Biochemist: The binder covers a patch of loops and strands, plus a bit of helix, on a bacterial cupin fold metalloprotein of the WbuC family.

The target sequence is: MKPPIQIITSTLLDELENRARDSARQRTNHNFHATFEENPNRFLNVMVRGTYVTPHRHTTPPKSESFVVLRGQLLFITFDDQGDLKTVTRLSASDNYGIDIGPGIWHSIIVESETAICFEVKPGPYAPASDKDFAPWAPREGEVGCEAYANEVYTRALKYFT

The starting minibinder, 80 residues long, is: MARYERYKAEDKSGKTYTLIMSDKRNNPKKIEVFWSPDPNGDNSETVDLESREQARELVKQLQEKKVAVNDVPEFIEKFL

Modelled complex:
Amino acid sequence: MKPPIQIITSTLLDELENRARDSARQRTNHNFHATFEENPNRFLNVMVRGTYVTPHRHTTPPKSESFVVLRGQLLFITFDDQGDLKTVTRLSASDNYGIDIGPGIWHSIIVESETAICFEVKPGPYAPASDKDFAPWAPREGEVGCEAYANEVYTRALKYFT
Amino acid sequence: MARYERYKAEDKSGKTYTLIMSDKRNNPKKIEVFWSPDPNGDNSETVDLESREQARELVKQLQEKKVAVNDVPEFIEKFL
């Protein structure tokens, strides 16, 4: 059972970063919602550089998402339907602090700092994602080629800052 | 490096979720299991287990008994 008031402290964030470093996924969640059906879902997404976030979108049902960076620095990347980069936004705990996206936008994250922590909010209740909401041009998490793809995307993304 | 084992579970109403297990990086005898209704795993919960054999048995029971994703934490408490 989750307490009615939950506080984000530096001690909590330090512990979650250690947990993320120990994870094969190189990231971990800290969920504030007690069930996946709760609306909205609110959680910390705690990531280590090297974690692979499969490019994805939310269309079934459509969902908006908000991201606020509490620690570290990352690239938030959006794509068109062919997998070409549309926008690249560097987010950090100091500026730009966060991003809000509407439904149906293909997106992924590449962590630049050793660790990064986002506070994320998206609608509940739970609905299973469909295969059409995963980018067909990209490997899924756990597949061969994730590191190579992420490196290629990062190289393309850096050109937005020339 | 650690390899993912990925499983799908289904509850009695037909709702599915994904379970992934992998070795812990700093203590590779232990296993981390994540589960999520979201296939990309962004909204997940986790447990640490003592072995892959224990983790596979947990997944087998979740699948056989059609345990709903929100009931997984309580099921694990009884399993352990």
């Amino acid at each position: 059972m989750k307490p009615p008031i939950q506080i984000i402290t530096s001690t909590l964030l330090d512990e979650l970063e250690n947990r993320a470093r120990d994870s094969a996924r190189q990231r971990t969640n800290h969920n504030f919602h007690a069930t996946f059906e709760e609306n909205p879902n609110r959680f910390l997404n705690v990531m280590v550089r090297g974690t692979y976030v499969t490019p994805h979108r939310h269309t079934t049902p459509p969902k908006s998402e908000s991201f606020v960076v509490l620690r570290g620095q990352l690239l938030f990347i959006t794509f068109d339907d062919q997998g070409d980069l549309k926008t690249v936004t560097r987010l950090s705990a100091s500026d730009n602090y966060g991003i809000d996206i509407g439904p149906g936008i293909w997106h992924s994250i590449i962590v630049e700092s050793e660790t990064a922590i986002c506070f994320e909010v998206k609608p509940g209740p739970y609905a299973p994602a469909s295969d059409k909401d995963f980018a067909p041009w990209a490997p899924r998490e756990g597949e061969v080629g994730c590191e190579a793809y992420a490196n290629e995307v990062y190289t393309r993304a850096l050109k937005y800052f020339t | 490096m650690a390899r993912y084992e990925r499983y799908k579970a289904e509850d009695k109403s037909g709702k599915t979720y994904t379970l992934i297990m992998s070795d812990k990086r700093n203590n590779p005898k232990k296993i981390e299991v994540f589960w999520s209704p979201d296939p990309n795993g962004d909204n997940s919960e986790t447990v640490d287990l003592e072995s892959r054999e224990q983790a596979r048995e947990l997944v087998k029971q979740l699948q056989e008994k059609k345990v709903a994703v929100n009931d997984v934490p309580e099921f694990i408490e009884k399993f352990l």

What is that surface like?

Structural biologist: It mixes charged and polar groups with exposed aromatic rings. All the structures and outcomes here are computed rather than measured, so real binding may differ. Each variant is compared with the reference, the best design up to that point.

Biochemist: What happens with R25Y and D38P together in the binder?

Structural biologist: The pair is predicted to be severely damaging. In the reference, binder loop residue R25 lies against target D22, S23 and A24 and hydrogen-bonds to the backbone of target R21, while binder D38, in another loop, forms a salt bridge with target K122. The variant cannot be placed reliably on the target, so its contacts are unknown. Tyrosine loses arginine's charge, and proline removes an acid and constrains the backbone; either could be responsible.

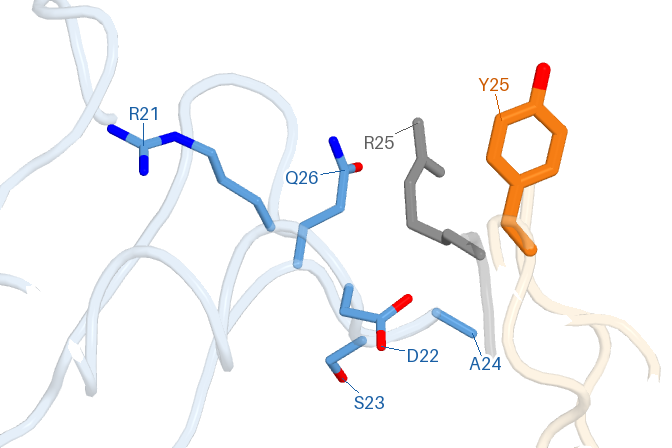
R25Y is overlaid on the reference pose near target R21, D22, S23, A24 and Q26, with the old side chain gray, the new one orange and target residues blue. Throughout, dashed lines are the polar contacts of just the one model drawn; the description keeps to bonds found in a majority of the models.

Biochemist: And F34Y, in the binder's third strand?

Structural biologist: It is predicted to be tolerated, with no real change, so the reference stays. Both rings rest against target R25, and the added hydroxyl finds no partner on the target. Binder Y4 loses contact with target E141 at no evident cost.

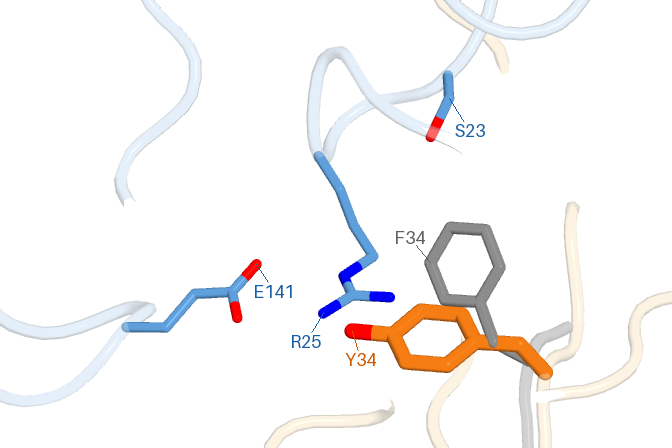
F34Y is shown with target S23, R25 and E141.

Biochemist: What about a larger ring there, F34W?

Structural biologist: That too is predicted to be tolerated, and it is not kept. Tryptophan meets target R25 just as phenylalanine does, which suggests that extra aromatic surface adds little here.

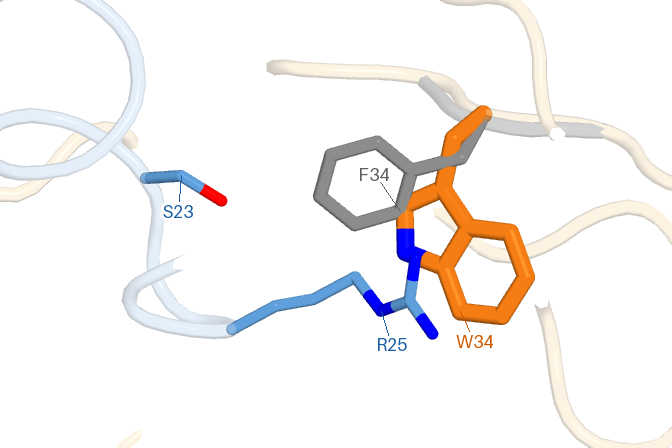
F34W appears beside target S23 and R25.

Biochemist: How does R6N, in the first strand, fare?

Structural biologist: The prediction is neutral: it is tolerated but not adopted. Arginine hydrogen-bonds to the backbone of target E141, whereas the shorter asparagine makes no lasting contact, and binder Y4 also parts from target G142. Those contacts seem to contribute little in this design.

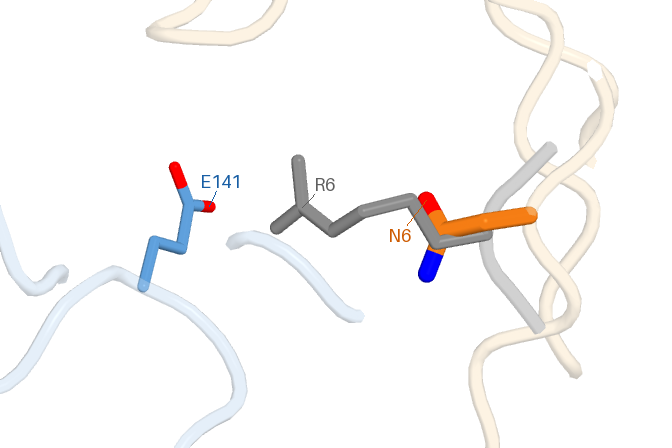
R6N is drawn with target E141.

Biochemist: What about D23A, in the second strand, with N26K in the following loop?

Structural biologist: Together they are predicted to be advantageous, and this variant becomes the reference. Binder position 23 only grazes target A24, before and after. Binder K26 keeps the backbone hydrogen bond and packing with target D22 but gives up asparagine's side-chain bond, and binder E32 stops packing against target S23. The contacts do not explain the gain. Removing an acid and adding a base may suit the negative charge of target D22, but neither substitution can be credited alone.

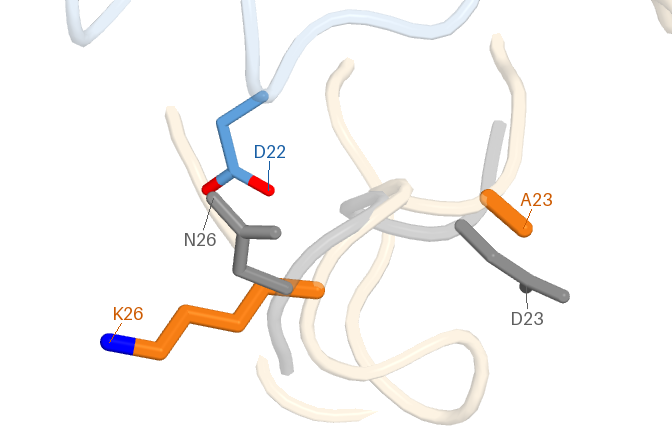
N26K and D23A are shown with target D22.

Biochemist: Back in the third strand, what does F34A do?

Structural biologist: It is predicted to be advantageous and is carried forward. Alanine hardly reaches target R25, but binder I20 now packs against that arginine. Binder K15 gains a hydrogen bond to the backbone of target Y126, and binder D42 switches its salt bridge from target K122 to R27. Since the three aromatic residues behave alike, removing the ring may let the surrounding interface settle more closely.

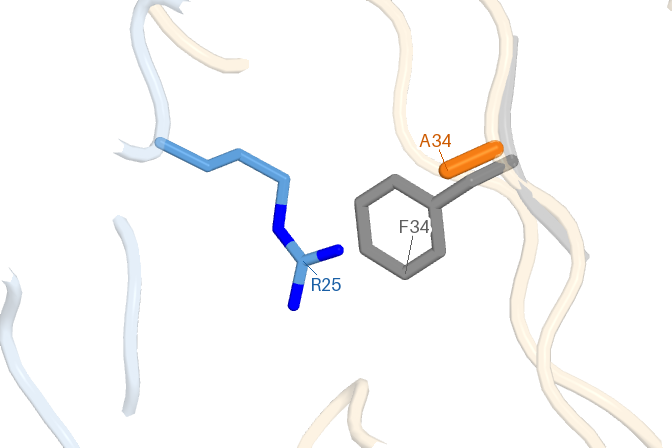
F34A is seen next to target R25.

Biochemist: And N70I, in the second helix?

Structural biologist: This substitution is predicted to be damaging. Binder N70 touches target T35 and hydrogen-bonds to both the backbone of target F36 and the side chain of target E37. Isoleucine cannot make those bonds and merely leans on E37. The bond from binder K15 to target Y126 also disappears.

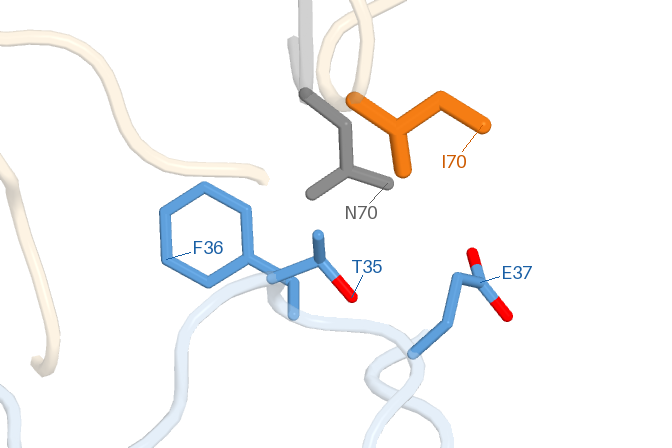
N70I is shown with target T35, F36 and E37.

Biochemist: What if D42L and S44M go into the loop before the fourth strand?

Structural biologist: The combination is predicted to be damaging. Binder D42 pairs with target R27, and binder S44 hydrogen-bonds to target R25, N29 and N31. In the variant the binder shifts, with leucine against target H56 and F134 and methionine against target R25, while binder K15 leaves target Y126. Nonpolar packing apparently fails to replace the polar network, though the two effects cannot be separated.

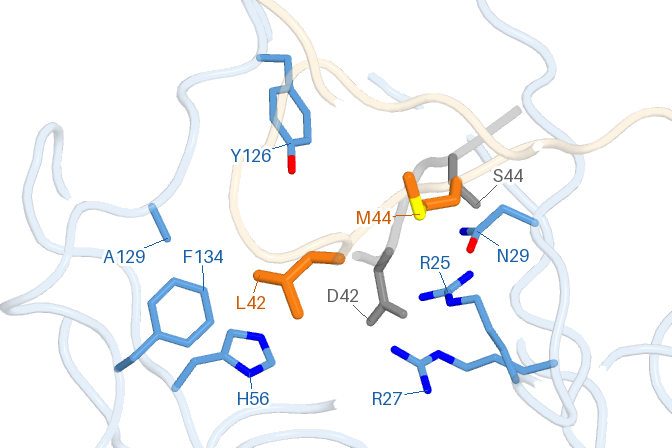
D42L and S44M appear among target R25, R27, N29, H56, Y126, A129 and F134.

Biochemist: How does K26H compare with the reference?

Structural biologist: Histidine is predicted to be damaging, so lysine stays. It keeps the contacts with target D22 and even adds a side-chain hydrogen bond, but binder K15 loses target Y126 and binder D38 trades its salt bridge with target K122 for contacts with Y126. Asparagine also makes that extra bond to D22, so positive charge may matter more here than another hydrogen bond.

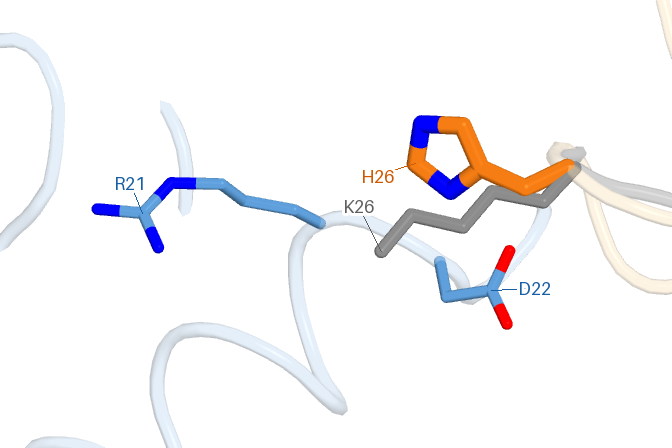
K26H is drawn beside target R21 and D22.

Biochemist: What about T16V, in the second strand?

Structural biologist: It is predicted to be damaging. Threonine only brushes target Y126 and P128 in the reference. Valine, similar in shape but lacking the hydroxyl, bonds to target Y126 through its backbone, while neighbouring binder K15 loses its own bond there and binder N40 stops packing against target H56. That exchange may be a poor one.

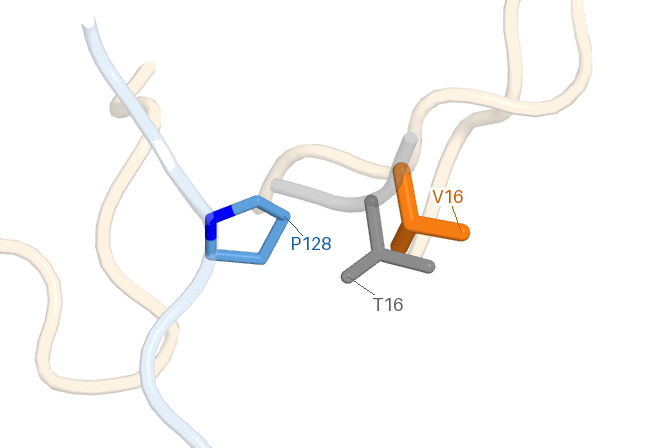
T16V is shown near target P128.

Biochemist: And M1S, at the binder's N terminus, with R25S?

Structural biologist: This pair is predicted to be damaging. Position 1 has no persistent target contact either way. Serine at binder position 25 keeps the backbone bonds and packing with target D22, but loses arginine's bond to target R21 and its contact with target S23 and A24. Binder N40 also loses a hydrogen bond to target H56. The missing arginine is the likelier cause, though it is not isolated.

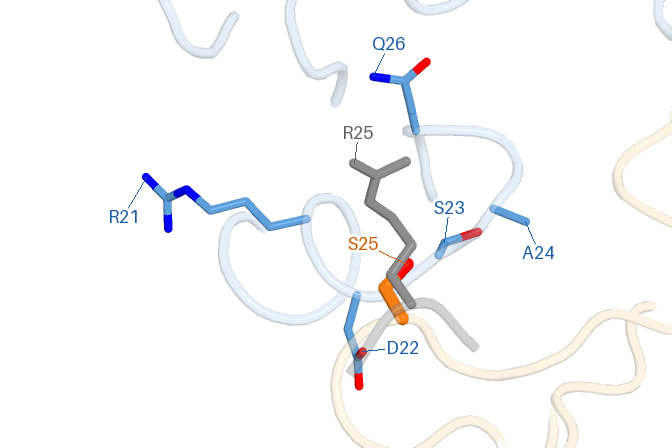
R25S appears with target R21, D22, S23, A24 and Q26.

Biochemist: What comes of K15V, in the second strand, with V69M in the second helix?

Structural biologist: The variant is predicted to be strongly damaging. Binder K15 forms a salt bridge with target E37, bonds to the backbone of target Y126 and lies along Y126 and P128. Valine retains only the Y126 packing. Methionine at binder position 69 touches target F36 and Y126 as valine does, and binder Y4 loses a hydrogen bond to target E141. Losing lysine's reach and charge plausibly dominates, but crowding by methionine could contribute.

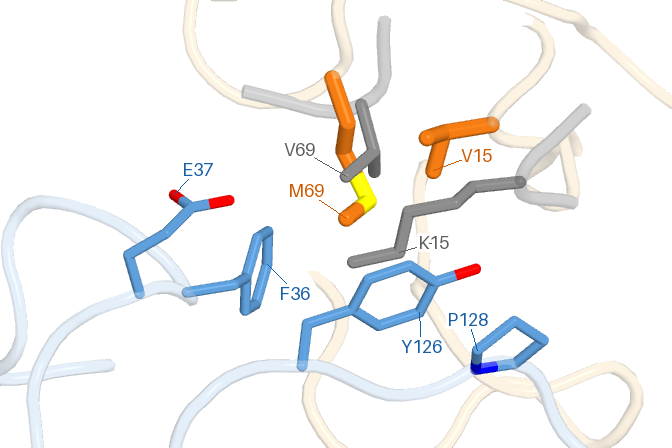
K15V and V69M are shown with target F36, E37, Y126 and P128.

Biochemist: Returning to position 70, what about N70K?

Structural biologist: Lysine there is predicted to be damaging. Despite the nearby acid, target E37, it makes no stable contact, so asparagine's interactions with target T35, F36 and E37 all go. Binder K15 again loses target Y126. Taken with isoleucine, this suggests that the site prefers a compact hydrogen-bonding group.

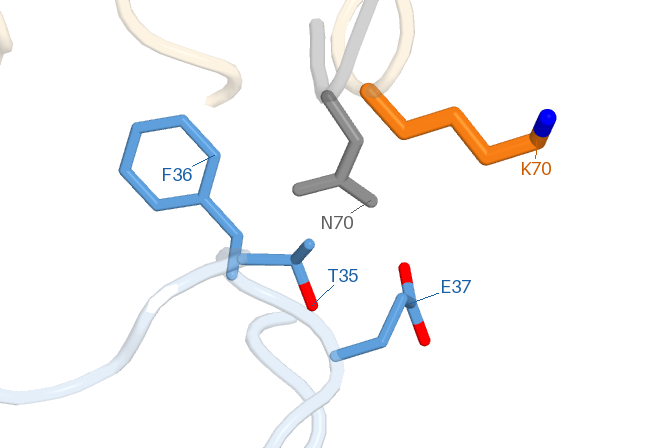
N70K is drawn with target T35, F36 and E37.

Biochemist: What does P37A do in the loop after the third strand?

Structural biologist: It is predicted to be damaging. Alanine still touches target F36 and Y126, as proline does, but hydrogen bonds are lost from binder K15 to target Y126 and from the binder S44 backbone to target N31. Proline's rigid ring may hold the loop in a shape that supports those bonds.

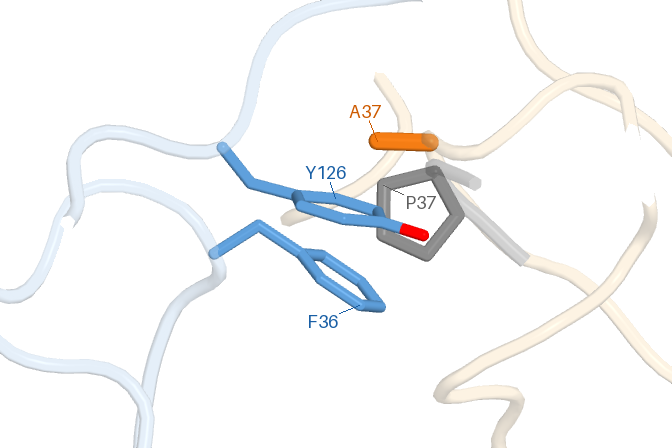
P37A is seen with target F36 and Y126.

Biochemist: And Y4L, in the loop near the N terminus?

Structural biologist: Leucine is predicted to be advantageous, and it joins the reference. It keeps tyrosine's packing against target A24, R25, E141 and G142 while dropping the hydrogen bond to E141, and binder P39 gains contact with target H58. The smaller side chain may fit better between these two target loops.

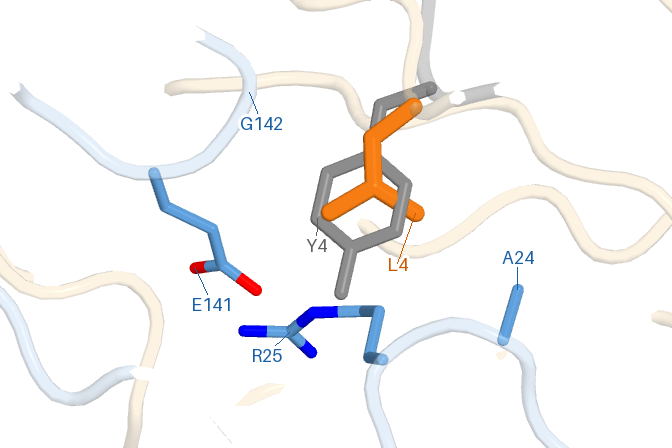
Y4L is shown among target A24, R25, E141 and G142.

Biochemist: How does D42S fare?

Structural biologist: It is predicted to be tolerated, with no clear difference, and the reference keeps aspartate. Serine stays against target F43 but loses the salt bridge to target R27 and the hydrogen bond to target N45. It also removes a negative charge near target E120, which may offset those losses. Elsewhere, binder I20 and A34 gain packing, while binder R6 and K15 lose salt bridges.

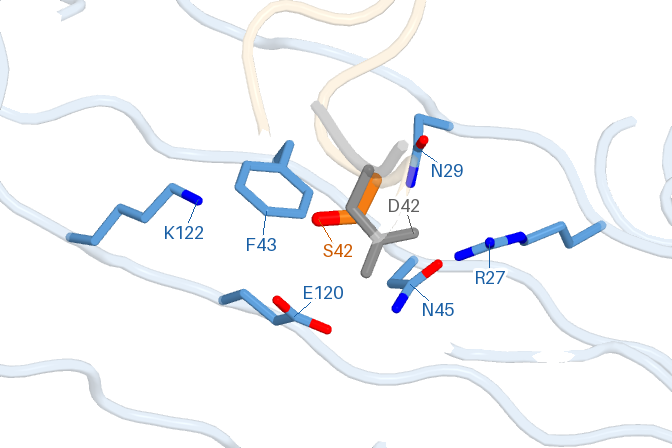
D42S appears with target R27, N29, F43, N45, E120 and K122.

Biochemist: Which design is best overall?

Structural biologist: The one carrying Y4L, D23A, N26K and F34A. That set is predicted to be highly advantageous over the start, with a confidently modelled interface.

Its sequence is: MARLERYKAEDKSGKTYTLIMSAKRKNPKKIEVAWSPDPNGDNSETVDLESREQARELVKQLQEKKVAVNDVPEFIEKFL

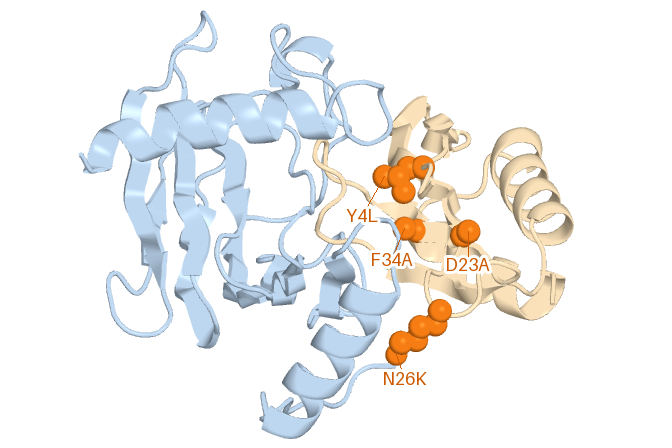
The whole final complex has the target in pale blue and the binder in pale orange, with side chains that differ from the start as orange spheres.

Biochemist: So what does this target want from a binder?

Structural biologist: The predictions favor long, basic side chains at two sites: binder K15, reaching target E37 and Y126, and binder R25 and K26, around target D22. The evidence for K15 and R25 comes from paired substitutions, although K15's bond to target Y126 also vanishes in most damaging variants.

They also favor a well-shaped, polar binder loop, with P37 against target F36 and Y126, D38 paired with target K122, and N43 and S44 hydrogen-bonding around target N29 and N31. Binder position 42 accepts aspartate or serine, while position 70 does best with asparagine. Near target R25, less bulk is preferred, with leucine at binder position 4 and alanine at 34.

The changes to avoid, by these predictions, are putting an aromatic ring back at binder position 34, making positions 42 and 44 both hydrophobic, and replacing binder T16 with valine or P37 with alanine. An added hydrogen bond or a nearby opposite charge is not enough when established contacts are lost in exchange.